# Fitting a Nanobody to Two Loops of a Bacterial Fimbrial Protein

## The target and its site

The target is a fimbrial protein from *Xylella fastidiosa*, a bacterium that causes disease in plants. Fimbriae are hairlike filaments on the cell surface, and the sequence used here may be just one domain of the protein.

Target sequence: MSVAEADQGLISVRIDATQDKSMLPGVLGITPATDAASNVGIELVDVLNGNEHKIVFGQAIALGRTPVNASSTLQLPMRGRYIQTQTGKVGPGTANGTATFTVEYQ

The binder is a nanobody, a single antibody domain of 118 residues. Its residues are numbered straight along the chain, not by an antibody scheme.

Starting binder sequence: QVQLVESGGGLVQAGGSLRLSCAASGSTSSIDRTGWYRQAPGKERELVAAISSSGSSTYYADSVKGRFTISRDNAKNTVYLQMNSLKPEDTAVYYCAALTKDYPKLYWGQGTQVTVSS

Computed backbone of the complex, before any changes:
């Protein structure tokens, strides 16, 4: 181990998005528009270690530690999918969403 | 800014009841909905129940329907979760979250532990 422990830091990512009004975990709301779809949202999951985990918006996801002076790659594989957010009929229209990620180093 | 503080967690025997409270402060008029979530060790955080700021719209997860009741007291800016007929599988940290109207962002409380012994 050639790097002192004080040179290692935790890398994490926080995902922020407009939360769907259903409050279902990991579901971002569709951008409002006159032609927007109804009763639908976009579910975001990470696929860390091959398993899906619903995104908790505003909560940091730890990716791991890396030495400050070493090149390394940390990945956050993700999937998005449309999901019905209320019982009844999904209405037609556009279904766009936006999420922001913030890389944090501690 | 919205701050949430949960209370009412504790240890209870199976079949028992607990009432959780979520007191909101700050920009409370901006709250559109408040929800209770739970997360057991090694499990994903799940939505348990939610209520609109008017109180007219509620949601319950299938696992708690008929046992849990969400309610609110707008004069106290407090949302309650009445948990009846508790089971060991209800053991979790319970989190309150509030969704704001204009910039729909979730604000989270610190969590309160609920432990149901068999």

All structures and binding effects described here were computed; none were measured.

The site is made of two loop stretches on the target. The first runs from A17 to P25 and offers a mix of polar residues, the charged K21 and the greasy M23. The second, from E52 to Q59, includes H53, K54, V56 and F57.

In the starting model, the binder's CDR loops covered the first stretch. R33 in CDR1 hydrogen-bonded to the backbone of the target's K21 and lay against M23. In CDR3, L99 nestled among Q19, K21 and M23, P104 paired backbone to backbone with Q19, and L106 also touched Q19. The binder's framework handled much of the rest: Y37 and L47 met M23, while E44, R45 and W108 reached K54, Q59 and F57.

Each trial below altered one or two binder residues in the parent sequence, meaning the best design so far.

## CDR1 and CDR3 around M23 and Q19

Trial 1 was T34Q/L99M. As for this pair, the binder was predicted to end up binding worse, so the parent sequence stayed as it was. T34, in CDR1, had only grazed the target's M23, while L99 was a central CDR3 contact with Q19, K21 and M23. The model of the variant was too uncertain to show what replaced those contacts. Glutamine is larger and more polar than threonine, and methionine is more flexible than leucine; either change might have hurt, and the trial can't separate them.

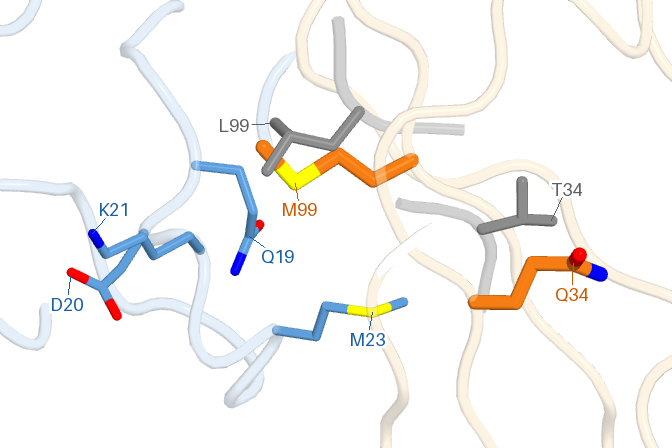
T34Q and L99M beside the target's Q19, D20, K21 and M23, with the old side chains in gray, the new ones in orange and the target's residues in blue. Dashes in these pictures mark polar contacts in a single prediction; the text goes by what most predictions agree on, which may be fewer bonds.

Trial 2 was P104N. With this change, the binder was predicted to bind the target just as tightly, and the parent sequence was kept. P104 sits in CDR3, where it touched the target's T18 and shared a backbone-to-backbone hydrogen bond with Q19. N104 did both of the same things. Since that bond doesn't use the side chain, it probably matters little here whether the residue is proline or asparagine.

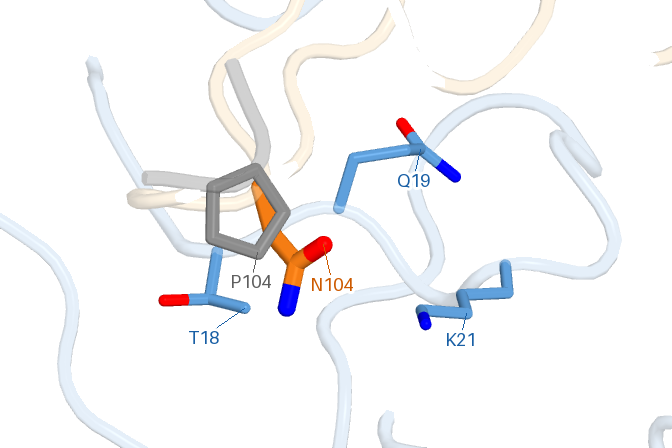
P104N beside the target's T18, Q19 and K21.

Trial 3 was D32W/A97L. In simulations of the complex, this variant was predicted to bind less favorably than the parent sequence, which remained in place. D32 in CDR1 came near the target's K21, and A97 in CDR3 came near M23, both only lightly. No trustworthy placement emerged for the new side chains. One plausible cost is the loss of a negative charge near the positively charged K21, though the larger leucine at 97 may have contributed as well.

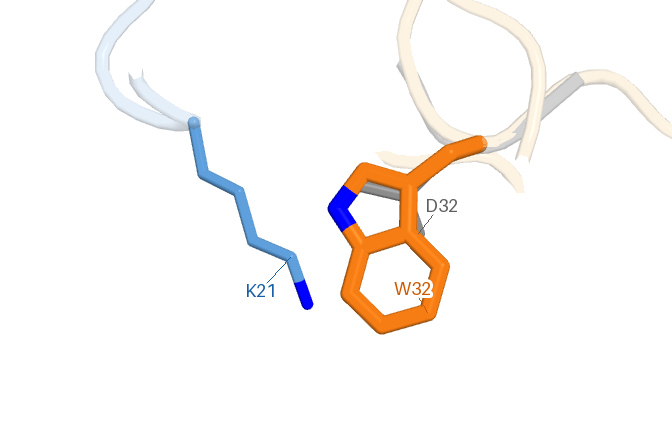
D32W near the target's K21, with the variant laid onto the earlier design's pose.

Trial 4 was R33K/G35S. It would seem that this pair leaves affinity for the target much lower, according to the predictions, and it was dropped. R33 had been hydrogen-bonding to the backbone of K21 and resting on M23, while G35, also in CDR1, just brushed M23. The variant's contacts could not be read with confidence. Lysine keeps arginine's positive charge, so the serine is a reasonable suspect: it puts a side chain where glycine has none. The trial alone can't prove that.

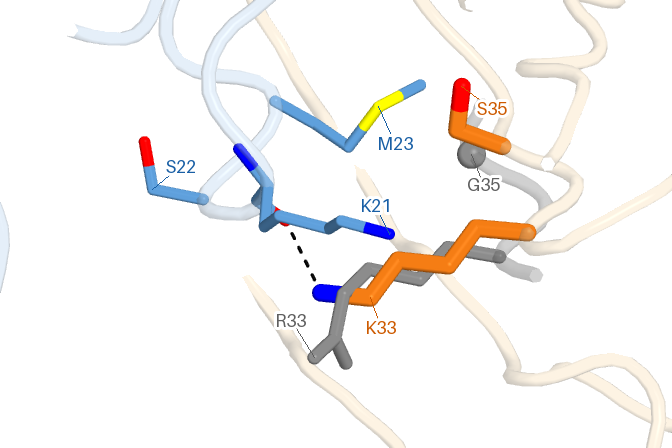
R33K and G35S beside the target's K21, S22 and M23.

Trial 5 was T34V/L106I. Introduced into the parent sequence, the pair was predicted to tighten binding to the target, and the design carrying V34 and I106 became the new parent. Yet the listed contacts hardly moved. V34 still only skimmed M23, and I106, in CDR3, still sat against Q19 as L106 had. Both changes keep or add nonpolar character, but the contacts don't explain the gain, nor do they show which change supplied it.

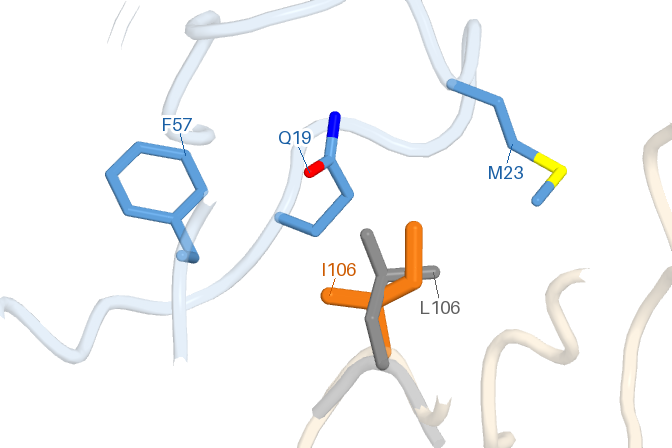
L106I beside the target's Q19, M23 and F57.

## CDR2 opposite S22 and M23

Trial 6 was A50H. As for this change, the binder was predicted to end up binding better, and H50 was carried forward. Position 50 lies in CDR2. The small alanine there had made only slight contact with the target's M23. Histidine lay more fully against M23 and formed a hydrogen bond to the backbone of S22. A larger side chain that can both hydrogen-bond and offer a flat aromatic face probably suits this spot, where the target presents backbone next to a greasy residue.

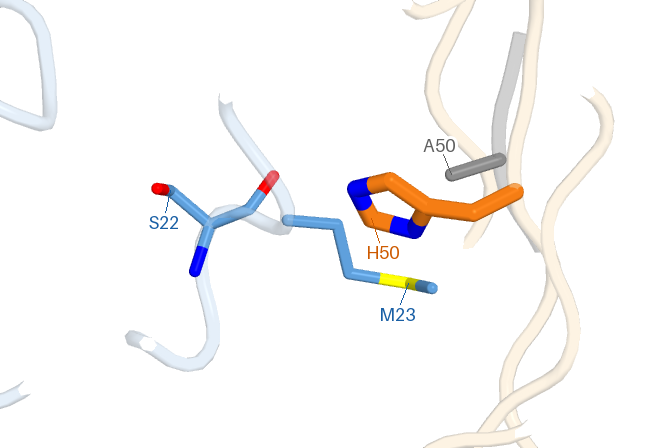
A50H beside the target's S22 and M23.

## L99 and its neighbors

Trial 7 was D32R/L99I. With these changes, the binder was predicted to bind the target much less tightly, and the parent sequence held. D32 had been close to K21, and L99 touched Q19, K21 and M23. The new contacts could not be modelled reliably. Arginine reverses the charge near the positive K21, which likely brings repulsion. Isoleucine is as greasy as leucine but branches differently, so its share of the loss is unclear.

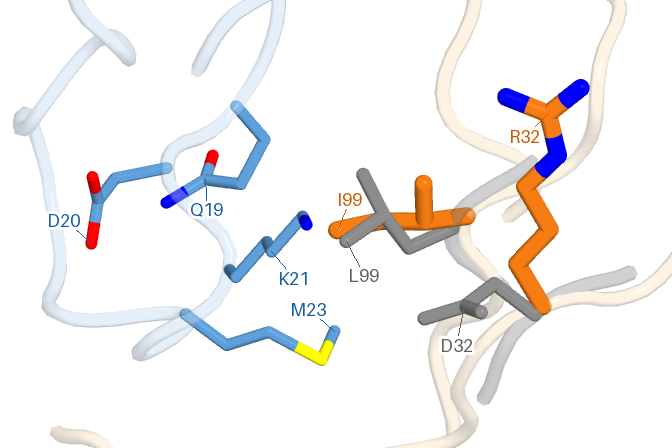
D32R and L99I beside the target's Q19, D20, K21 and M23.

Trial 8 was G35N/L99E. In simulations of the complex, this variant was predicted to bind far less favorably than the parent sequence, so neither change was kept. G35 had a light touch on M23, and L99 held its place among Q19, K21 and M23. Again, the variant gave no dependable picture of its contacts. A glutamate might be expected to like K21, but it also brings a charge up against the nonpolar M23, a likely penalty. Asparagine at 35 could have done harm too.

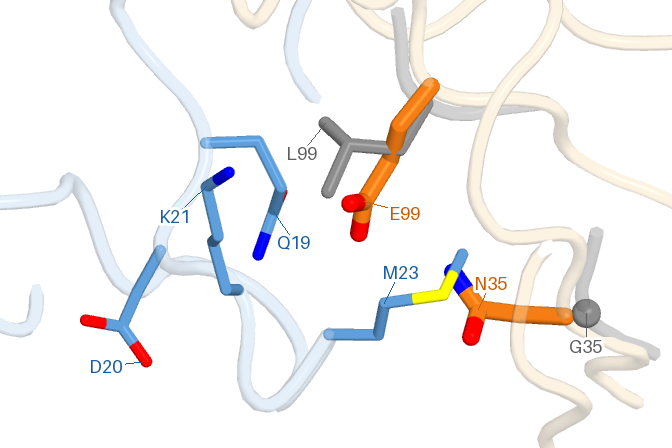
G35N and L99E beside the target's Q19, D20, K21 and M23, with the variant laid onto the earlier design's pose.

Trial 9 was L99A. It would seem that this change leaves affinity for the target lower, again by prediction, and the leucine stayed. This time the contacts were readable, and no second change clouded the result. A99 still met M23 but lost Q19 and K21, and the nearby P104 lost its backbone hydrogen bond with Q19. Alanine is probably just too small to fill the space leucine occupied.

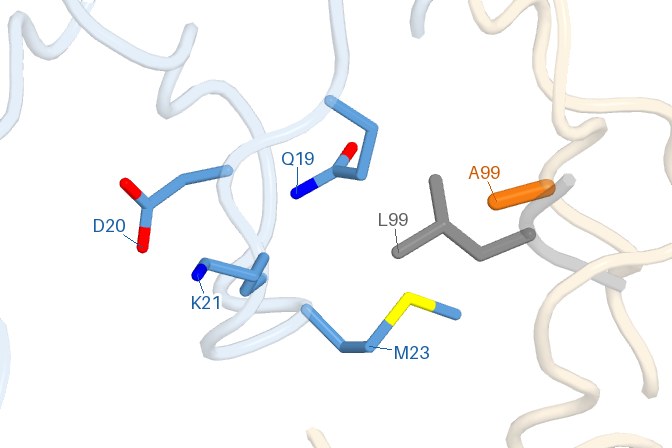
L99A beside the target's Q19, D20, K21 and M23.

Trial 10 was R33Y/P104V. Placed in the parent sequence, the pair was predicted to loosen binding to the target considerably, and it was set aside. In this parent, R33 was modelled against M23 without its earlier hydrogen bond to K21, and Y33 likewise sat on M23. The clearer difference was in CDR3: V104 lost both T18 and the backbone bond with Q19, and touched only A17 lightly. L99 also lost K21, and I106 lost Q19. This looks like a CDR3 loop that shifted away from Q19, though which change moved it can't be told.

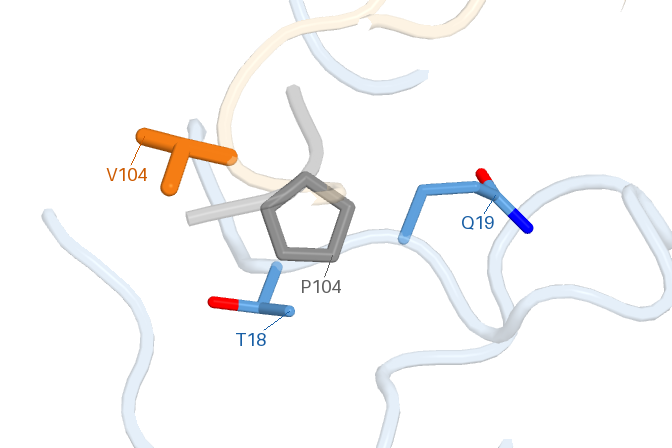
P104V beside the target's T18 and Q19.

Trial 11 was L99W. As for this change, the binder was predicted to end up binding much worse, so leucine was retained. L99 had been touching Q19, K21 and M23; where the tryptophan would go was not clear from the model. Tryptophan is nonpolar enough for M23, so the likelier problem is its bulk. Made alone, this change suggests that simply adding greasy surface at 99 isn't enough.

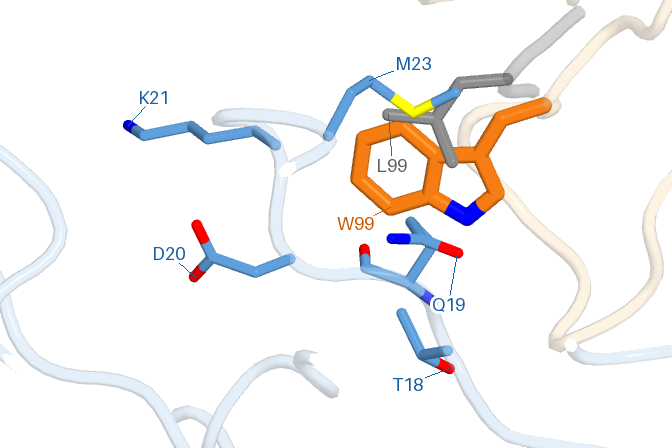
L99W beside the target's T18, Q19, D20, K21 and M23.

Trial 12 was G35M. With this change, the binder was predicted to bind the target far less tightly, and G35 remained. Glycine had made only slight contact with M23, and the methionine variant yielded no contacts worth trusting. Methionine would seem a natural partner for another methionine, but position 35 probably has little room for a side chain. Here that change stood alone, so the predicted loss belongs to it.

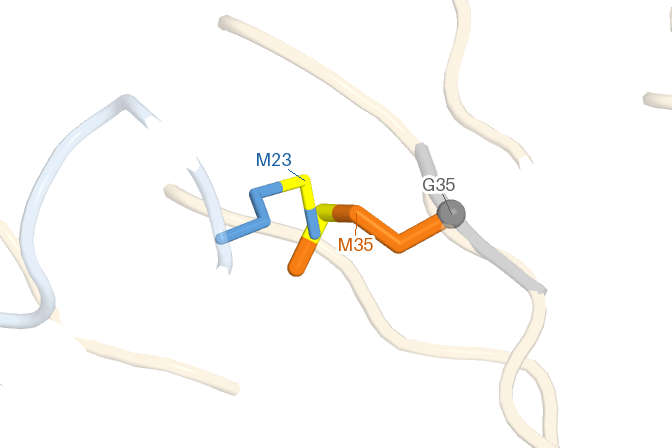
G35M beside the target's M23.

## CDR2 and CDR1 beside K21 and S22

Trial 13 was H50M. In simulations of the complex, this variant was predicted to bind less favorably than the parent sequence, so histidine stayed in CDR2. M50 still lay against M23, but the hydrogen bond that H50 had made to the backbone of S22 was gone. R33 picked up contact with K21, which evidently did not make up the difference. The likely reason is that methionine's side chain is a poor hydrogen-bonder.

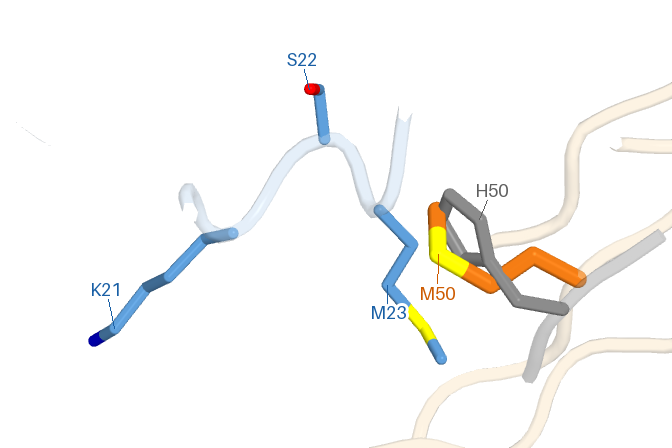
H50M beside the target's K21, S22 and M23.

Trial 14 was R33K. It would seem that this change leaves affinity for the target higher, as far as the predictions go, and K33 joined the parent sequence. R33 had been resting on M23 alone; K33 kept that contact and added a hydrogen bond to the backbone of K21. That bond is the probable source of the gain. The same change had appeared in trial 4 beside G35S, in a parent that still had A50, so either the serine or the different surroundings could account for the contrast.

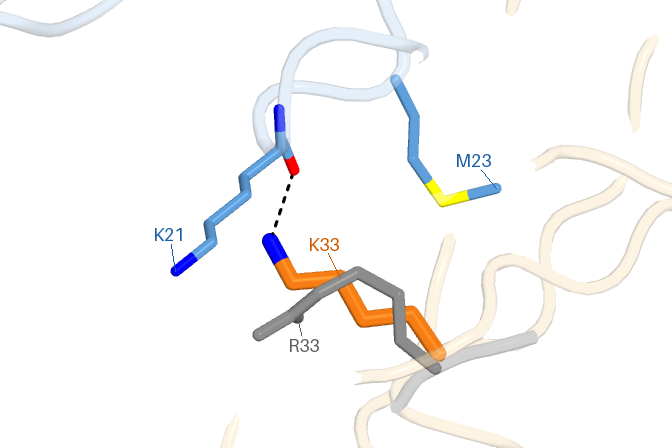
R33K beside the target's K21 and M23.

## CDR3 beside Q19 and K21

Trial 15 was A97V/L99Q. Introduced into the parent sequence, the pair was predicted to weaken binding to the target severely, and it went no further. On paper there were gains: V97 sat more firmly on M23, and Q99 hydrogen-bonded to both the side chain and the backbone of Q19. But Q99 lost K21, P104 lost K21 and its backbone bond with Q19, and R45 lost V56. The polar glutamine probably paid a price for leaving water to sit near M23, one the new bonds did not cover.

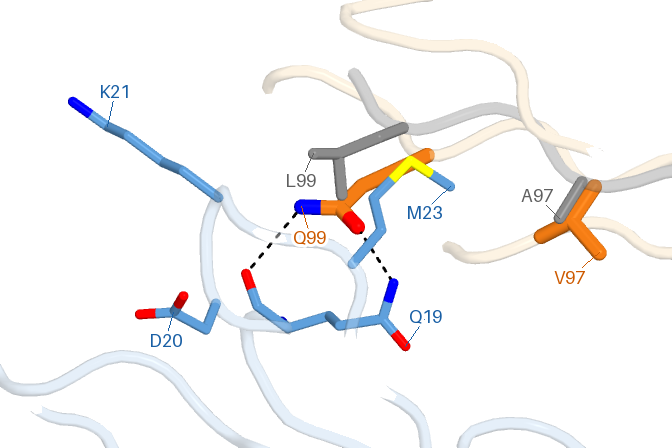
A97V and L99Q beside the target's Q19, D20, K21 and M23.

Trial 16 was G35P/L99R. As for this pair, the binder was predicted to end up binding worse, and the parent sequence was left unchanged. P35 gained contact with M23, and R99 hydrogen-bonded to the backbone of Q19 while still touching Q19 and M23. However, both R99 and P104 lost K21. Arginine and K21 are both positively charged, so repulsion is a fair guess, though the proline in CDR1 may share the blame.

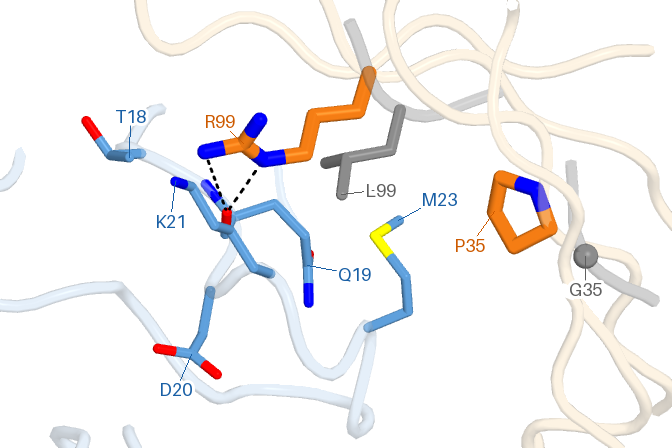
G35P and L99R beside the target's T18, Q19, D20, K21 and M23.

## The final design

The best design overall was the parent sequence left after trial 14. It differs from the start by R33K, T34V, A50H and L106I, and it was predicted to bind far better than the starting nanobody. Its modelled interface carries only moderate confidence. For example, H50 still rests on M23 there, but its hydrogen bond to S22 no longer appears.

Final binder sequence: QVQLVESGGGLVQAGGSLRLSCAASGSTSSIDKVGWYRQAPGKERELVAHISSSGSSTYYADSVKGRFTISRDNAKNTVYLQMNSLKPEDTAVYYCAALTKDYPKIYWGQGTQVTVSS

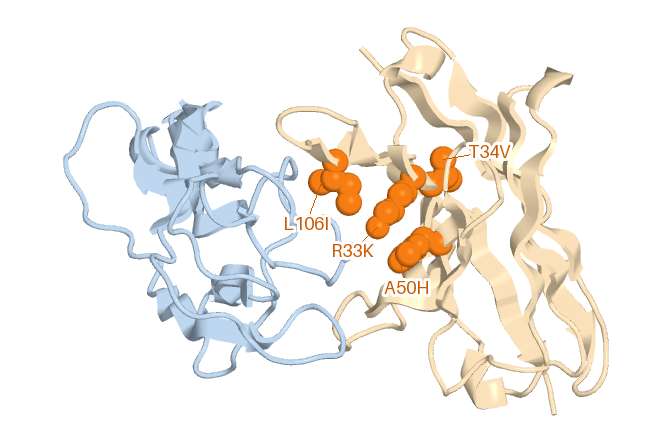
The whole final complex, with the target in pale blue, the binder in pale orange and the side chains that differ from the start as orange spheres.

## What this target wants from a binder

The predictions favor a binder that gathers around the target's M23 and holds the backbone of the loop beside it.

At position 99, they favor leucine: nonpolar and of middling size. Alanine and tryptophan each lost predicted affinity on their own. Methionine, isoleucine, glutamate, glutamine and arginine also appeared only in losing variants, but always with a second change. The glutamine and arginine cases also show that new hydrogen bonds need not repay what a good nonpolar fit provides.

At position 33, a positively charged side chain that hydrogen-bonds to the backbone of K21 looks best, and lysine did better than arginine once H50 was present. Tyrosine fared badly, though only alongside P104V. At position 50, histidine was favored over both alanine and methionine, perhaps for its hydrogen bond to S22.

Position 35 is best left as glycine. Methionine alone was costly, and serine, asparagine and proline all sat in weaker pairs. Keeping D32's negative charge near K21 also seems wise, though both of its replacements were tested with partners. The same doubt covers larger residues at 97.

Position 104 tolerated asparagine, which kept the backbone bond to Q19; valine, in a losing pair, did not. V34 and I106 are worth keeping together, since their separate effects are unknown.

Finally, the framework residues Y37, E44, R45, L47 and W108 were never varied. They tie the binder to M23 and the second loop, so the models give reason to preserve them, but no direct test of what else might work there.